Researcher: A tyrosine on a sheet, near a pair of consecutive histidines, marks the site on our target, a DUF4352 domain-containing protein from Bacillaceae. The binder is a nanobody, numbered sequentially rather than by an antibody scheme.

Target: MALKKYNSSNKEKKLTMEVHHFIKDNKVYIECIVTPDFQFNKGTTKKEGKGYLEVYNNGKKLDEFTSGAFILTNLPKGKNKIDIMLKYNDKSDYGLVKSFTVELD

Starting binder: QVKLEESGGGLVQAGGSLRLSCAASGSISSIIIVGWFRQAPGKEREFVADIFWGANGTYYADSVKGRFTIYRDNYKNTVYLQMNSLKPEDTAVYYCNAGIRDTNIEYWGQGTQVTVSS

The predicted pose of the binder on its target:
Amino acid sequence: MALKKYNSSNKEKKLTMEVHHFIKDNKVYIECIVTPDFQFNKGTTKKEGKGYLEVYNNGKKLDEFTSGAFILTNLPKGKNKIDIMLKYNDKSDYGLVKSFTVELD
Amino acid sequence: QVKLEESGGGLVQAGGSLRLSCAASGSISSIIIVGWFRQAPGKEREFVADIFWGANGTYYADSVKGRFTIYRDNYKNTVYLQMNSLKPEDTAVYYCNAGIRDTNIEYWGQGTQVTVSS
């Protein structure tokens, strides 16, 4: 999947996404907070203010999460570029992506 | 810097309950996750439970699921571990740990003793 840069420019929703991580024992702890009035959920239909996360490692889809707090395990040693993309439940894009790089031993 | 102070340990009979507290001070806005770990004499330190500071996420070791509950008081900078249905094998020094966002830096408290008599 080709990743695109997105701005937090959806003015009607005014959603913003903040991502932080922490590294311990070669695991990457991720906290993703989407505001205002956003709710992570499981479903198949597009609803404003609802959705999930797609997570990519070095350009390859790693997993999907229906929570803003999760742990990435079994990542390869070395440089890992993590991309976190906010999605509607019908798999269309909100247009919010955050990225960071971690070095794992 | 973050300082962590544990409290609430003590002696309790099997089947009883205790609530541990971990009060955080200092640069608390930098915390991403707080956890409890424990170490019994002659054993390795083991994970008990984690809670994310901002998002709503908790993780538990299999040995404590259903008996222990980790939660945060949003009004205070304190994380609690409610320990119910305590067993002698829960006897250990319990340590609070905080991970710092966007790093691999962590801080530890000094520990609080929990002793469960049979």

Modeller: All structures and binding changes here are computed predictions, not measurements. Mutations are in the binder, and each variant is compared with the incumbent, the best design so far.

Researcher: Would N56D, in CDR2, make binding weaker or stronger?

Modeller: Much weaker, the prediction says. N56 grazes target S67 and A69, whereas the aspartate brushes target F22 in a different pose. The added charge may disfavor the original arrangement.

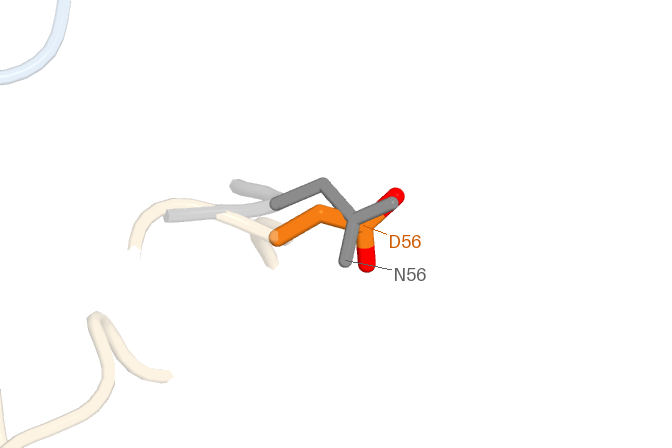
N56D, with the old binder laid onto the new pose, the old side chain gray and the new orange; target residues, blue in other close-ups, are too distant to draw. Only one of the repeated predictions is pictured each time, with dashes for its possible hydrogen bonds; a bond that most other predictions lack is treated as absent in the text.

Researcher: Can D102A, in CDR3, be regarded as beneficial?

Modeller: No, it is predicted to be severely detrimental. D102 hydrogen-bonds to target H20 and H21 and pairs with the latter's backbone. With alanine, the binder has no reliable placement, suggesting that the carboxylate anchors this loop.

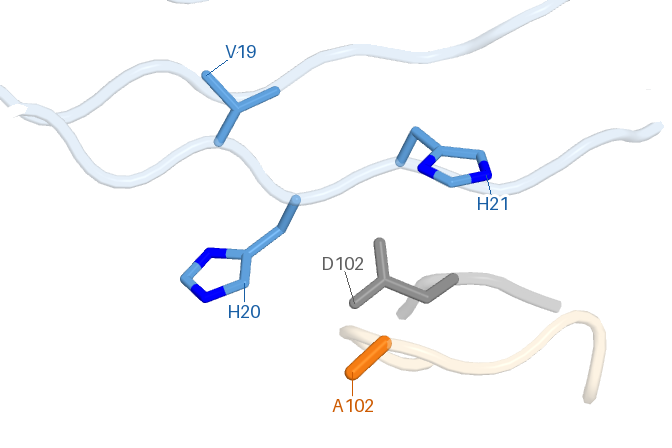
D102A beside target V19, H20 and H21.

Researcher: Would you keep A55G+G57R+G99D or drop it?

Modeller: Drop it; predicted binding suffers greatly. In CDR2, A55 contacts target E31 and A69, and G57 skims that alanine. G99 in CDR3 grazes target F22. The variant docks uncertainly, and no single mutation can be blamed.

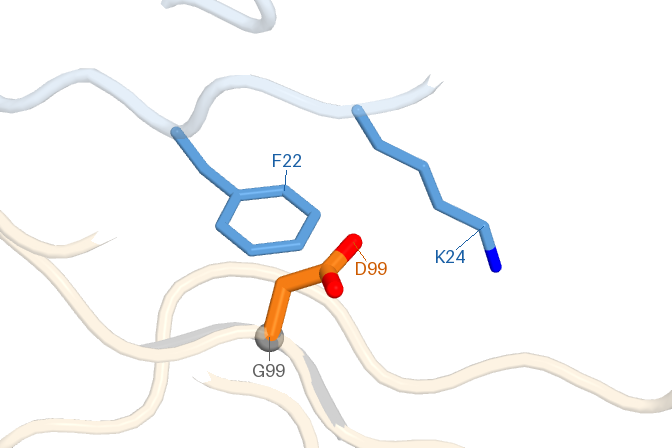
G99D near target F22 and K24, with the variant laid onto the earlier pose.

Researcher: Consider T103L, in CDR3. Does it raise, lower or preserve binding?

Modeller: It lowers predicted binding. The backbone hydrogen bond from T103 to target I23 disappears, as do binder N97's hydrogen bond and E106's packing with target K24. A larger side chain may shift the loop.

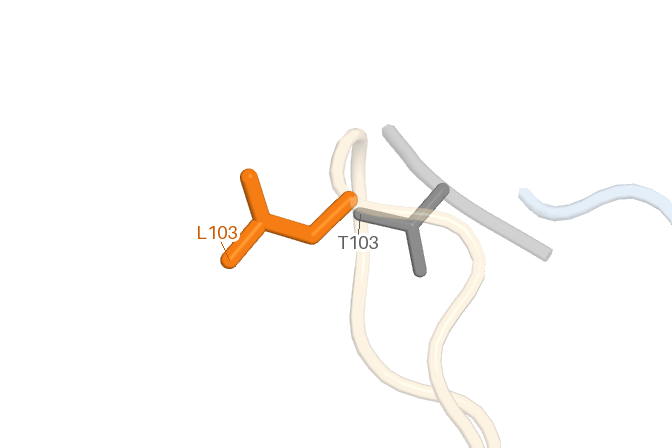
T103L, with no target residue close enough to draw.

Researcher: Would T103Y bind more weakly or more strongly?

Modeller: More weakly, by prediction. The same backbone bond goes. Binder F37 and N104 gain contacts, but G54 and A55 lose their hydrogen bonds to target E31. Both replacements suggest that compact threonine better supports the backbone pairing.

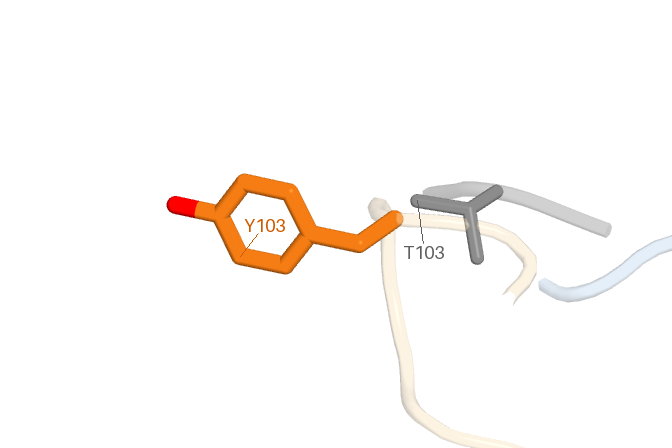
T103Y, with no target residue within drawing range.

Researcher: Is Y59V, in CDR2, beneficial?

Modeller: No, it is computed to be inconsequential. Tyrosine rests against target I71 and valine scarcely reaches it, so that packing seems dispensable.

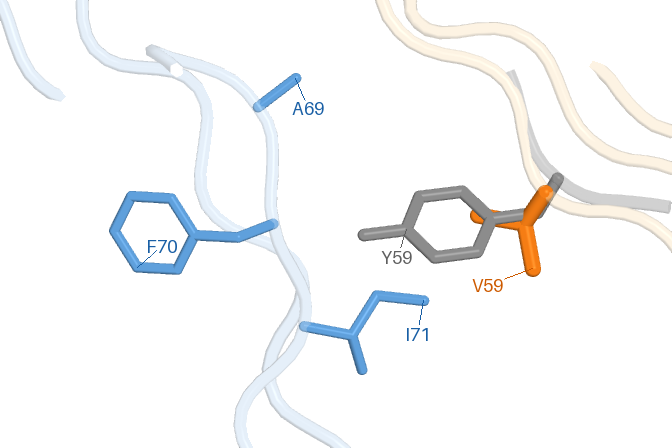
Y59V beside target A69, F70 and I71.

Researcher: Keep or drop N56R+N97S+I100Y?

Modeller: Either way; predicted binding hardly shifts. Position 56 loses its light contacts. In CDR3, position 97 loses its hydrogen bond to target K24, while position 100 still only brushes target H21 and F22. The starting design remains the incumbent.

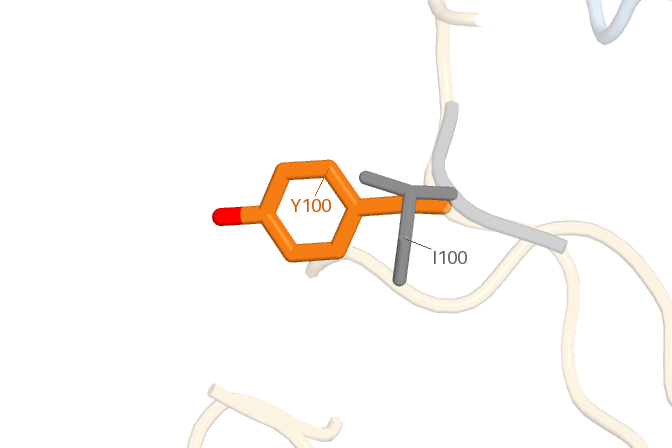
I100Y, with no target residue near enough to show.

Researcher: What does G54N, in CDR2, do to binding?

Modeller: It raises predicted binding and joins the incumbent. Glycine's backbone bond to target E31 gives way to a faint contact, and binder A55 and N97 lose hydrogen bonds too. However, binder F37 now meets target K24, and binder D50 meets target Y29. The benefit may come from this resettling of the interface.

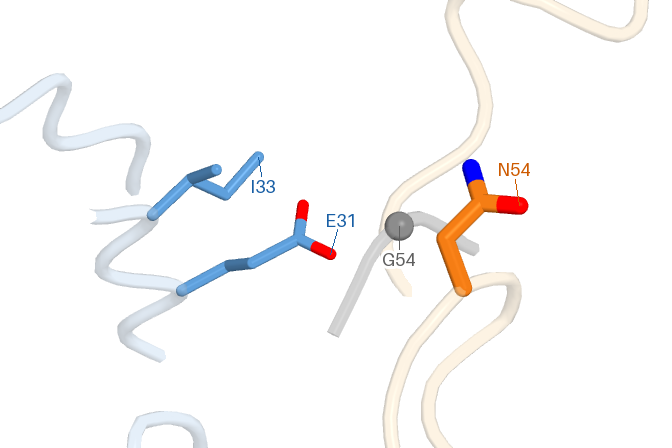
G54N with the target's E31 and I33.

Researcher: On that background, would Y59R bind more weakly or more strongly?

Modeller: Probably neither; the predictions are roughly equal. Arginine retains contact with target I71 and hydrogen-bonds to target Y29, but approaches the positive target K27. Binder F52 and N54 gain contacts with target E31, while binder D50 loses its hold on target Y29. These changes may cancel, and Y59 stays.

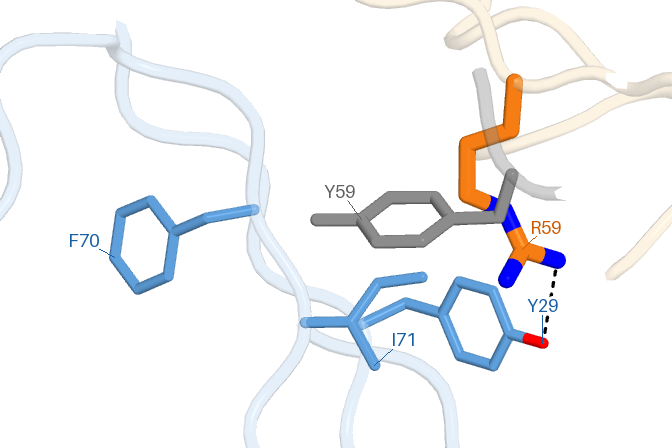
Y59R beside target Y29, F70 and I71.

Researcher: Can N104T, in CDR3, be counted as beneficial?

Modeller: No, it makes little predicted difference. Either small polar side chain only skims target F22.

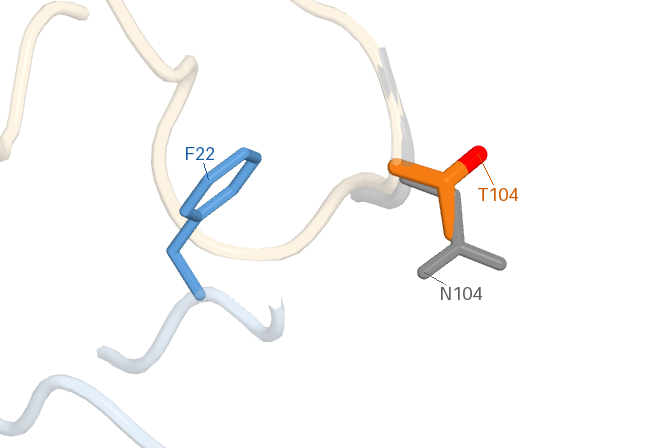
N104T near target F22.

Researcher: Would you keep N54F?

Modeller: Drop it; modelled binding suffers. Phenylalanine, like asparagine, hardly meets target E31, and binder N97 regains its bond to target K24. The contacts do not explain the loss.

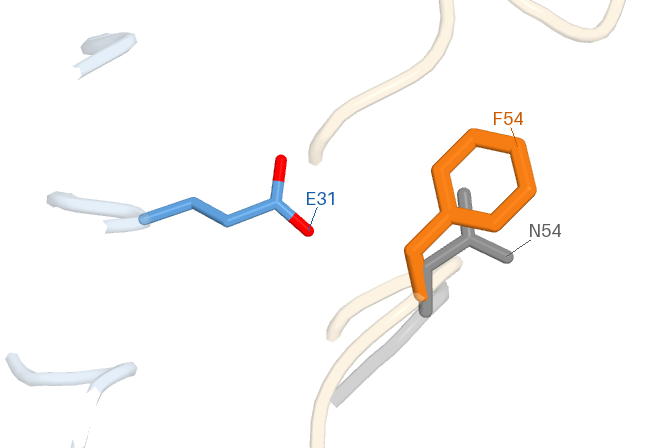
N54F near target E31.

Researcher: Consider D102G. Does binding rise, fall or hold?

Modeller: It falls sharply in the prediction. Aspartate holds target H20 and the backbone of target H21, whereas glycine leaves no dependable docking. Losing the carboxylate and loosening the loop could both contribute.

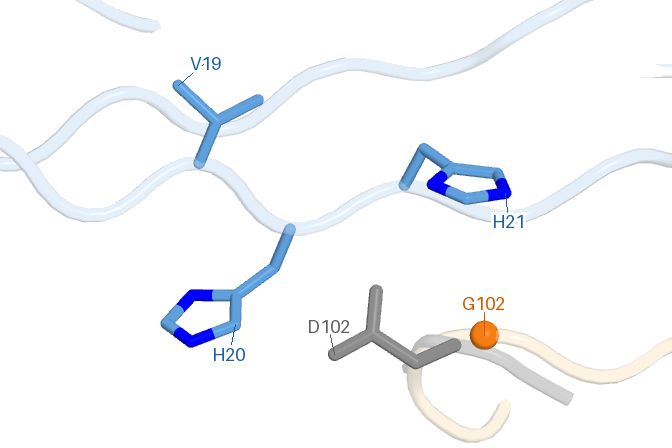
D102G beside target V19, H20 and H21.

Researcher: Would D102T be weaker or stronger than the incumbent?

Modeller: Far weaker, as modelled. Again the binder's placement becomes uncertain. A hydroxyl apparently cannot replace aspartate's charge and hydrogen-bonding geometry at the target histidines.

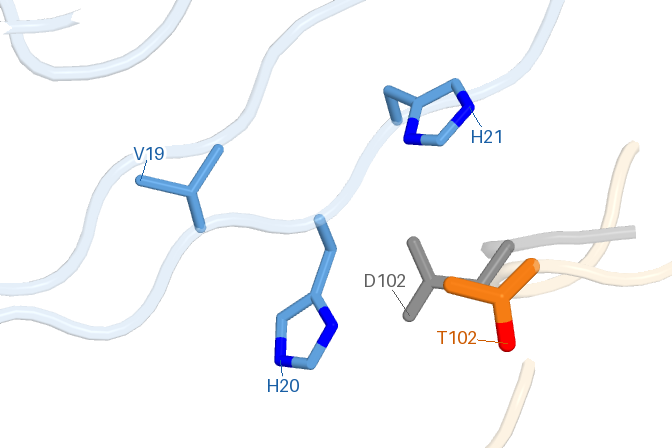
D102T laid onto the earlier pose, with target V19, H20 and H21.

Researcher: Is G57P, in CDR2, beneficial?

Modeller: Yes, predicted binding improves, and it is carried forward with G54N. Glycine has no consistent contact in the incumbent, while proline's ring lies against target A69. That suits a small nonpolar surface, and proline may also stiffen the loop.

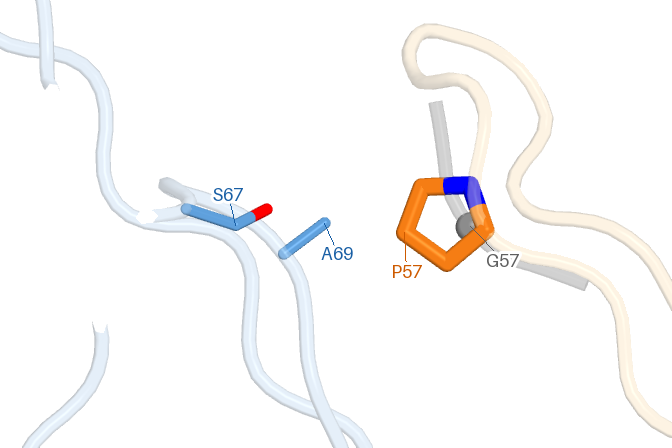
G57P beside target S67 and A69.

Researcher: Keep or drop N54S+G99V+N104D?

Modeller: Drop it; computed binding suffers badly. N54 lightly touches target E31, as G99 and N104 do target F22, yet the variant finds no convincing pose. Both combinations that replace G99 fare poorly, hinting that space is tight there, but neither isolates it.

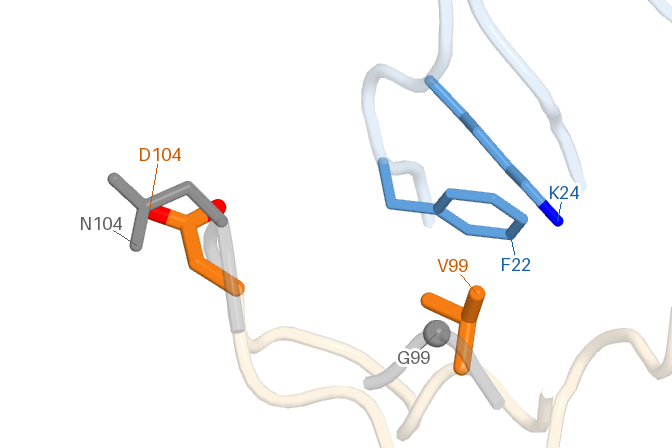
G99V+N104D near target F22 and K24.

Researcher: Consider I32L+I33V+Y59R. Does it raise, lower or preserve binding?

Modeller: It raises predicted binding, and all three enter the incumbent. In CDR1, L32 keeps contact with target H20, H21 and F22 but trades target E31 for Y29, plausibly a better partner for a hydrocarbon. V33 retains contact with target F22 and Y29.

R59 leaves target I71, forms a salt bridge with target D25 and hydrogen-bonds to target Y29, despite lying against target K27. Target K24 gains binder F47 and switches its salt bridge from binder E106 to D50. Y59R alone is neutral on the earlier background, so credit cannot go to any one mutation.

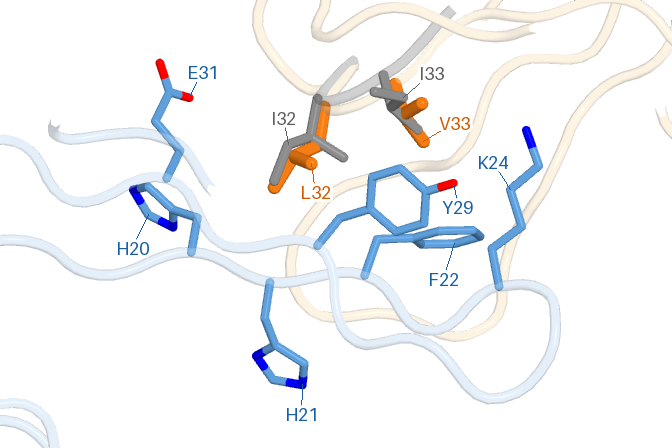
I32L+I33V with target H20, H21, F22, K24, Y29 and E31.

Researcher: Would R59I weaken or strengthen binding?

Modeller: Probably neither; predicted binding is about equal, so R59 stays. Isoleucine gives up the salt bridge and hydrogen bond, but removes the like-charge pairing and nestles against target K27, Y29 and I71. Nonpolar contact seems to compensate.

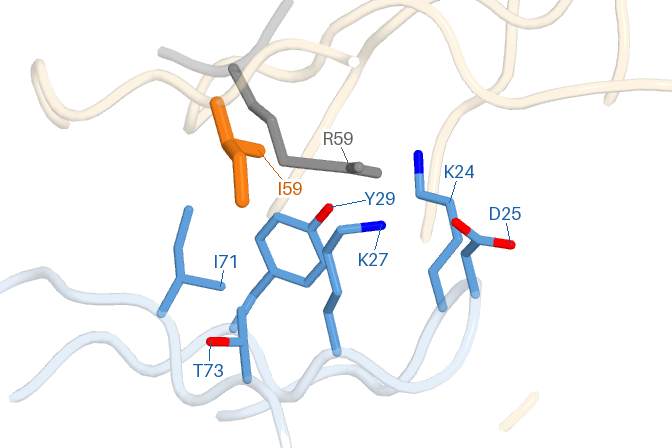
R59I among target K24, D25, K27, Y29 and I71.

Researcher: Which design is best overall?

Modeller: I32L+I33V+G54N+G57P+Y59R, which has a confidently modelled interface and is predicted to bind far better than the start.

Final binder: QVKLEESGGGLVQAGGSLRLSCAASGSISSILVVGWFRQAPGKEREFVADIFWNANPTRYADSVKGRFTIYRDNYKNTVYLQMNSLKPEDTAVYYCNAGIRDTNIEYWGQGTQVTVSS

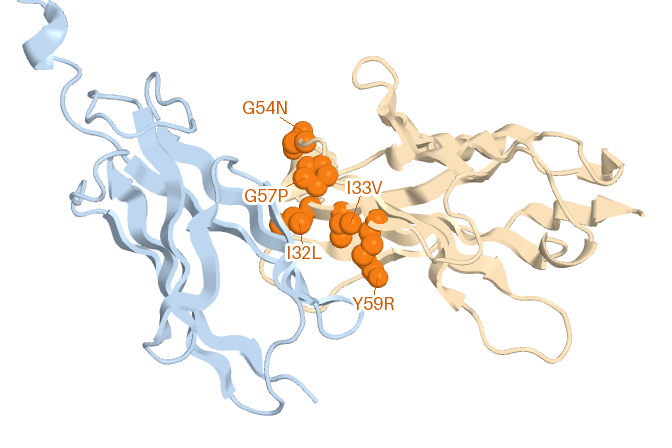
The final complex, with the target pale blue, the binder pale orange and side chains that differ from the start as orange spheres.

Researcher: What does this target want from a binder?

Modeller: The predictions favor aspartate at binder position 102, bonding to target H20 and H21, with binder R101 alongside and compact threonine at 103. They favor nonpolar cover for the sheet: aliphatic binder residues 32 and 33 over target F22 and Y29, aromatic binder F52 across target Y29, I30 and A69 to I71, and proline at binder 57 against target A69.

In the best model, binder F37, F47 and the acidic D50 surround target K24, though no variant tests them. Binder position 54 does better with asparagine than with glycine or phenylalanine, while 59 accepts aromatic, aliphatic or basic side chains. The predictions argue against replacing binder D102, adding bulk at 103 or placing aspartate at 56, and more tentatively against replacing G99.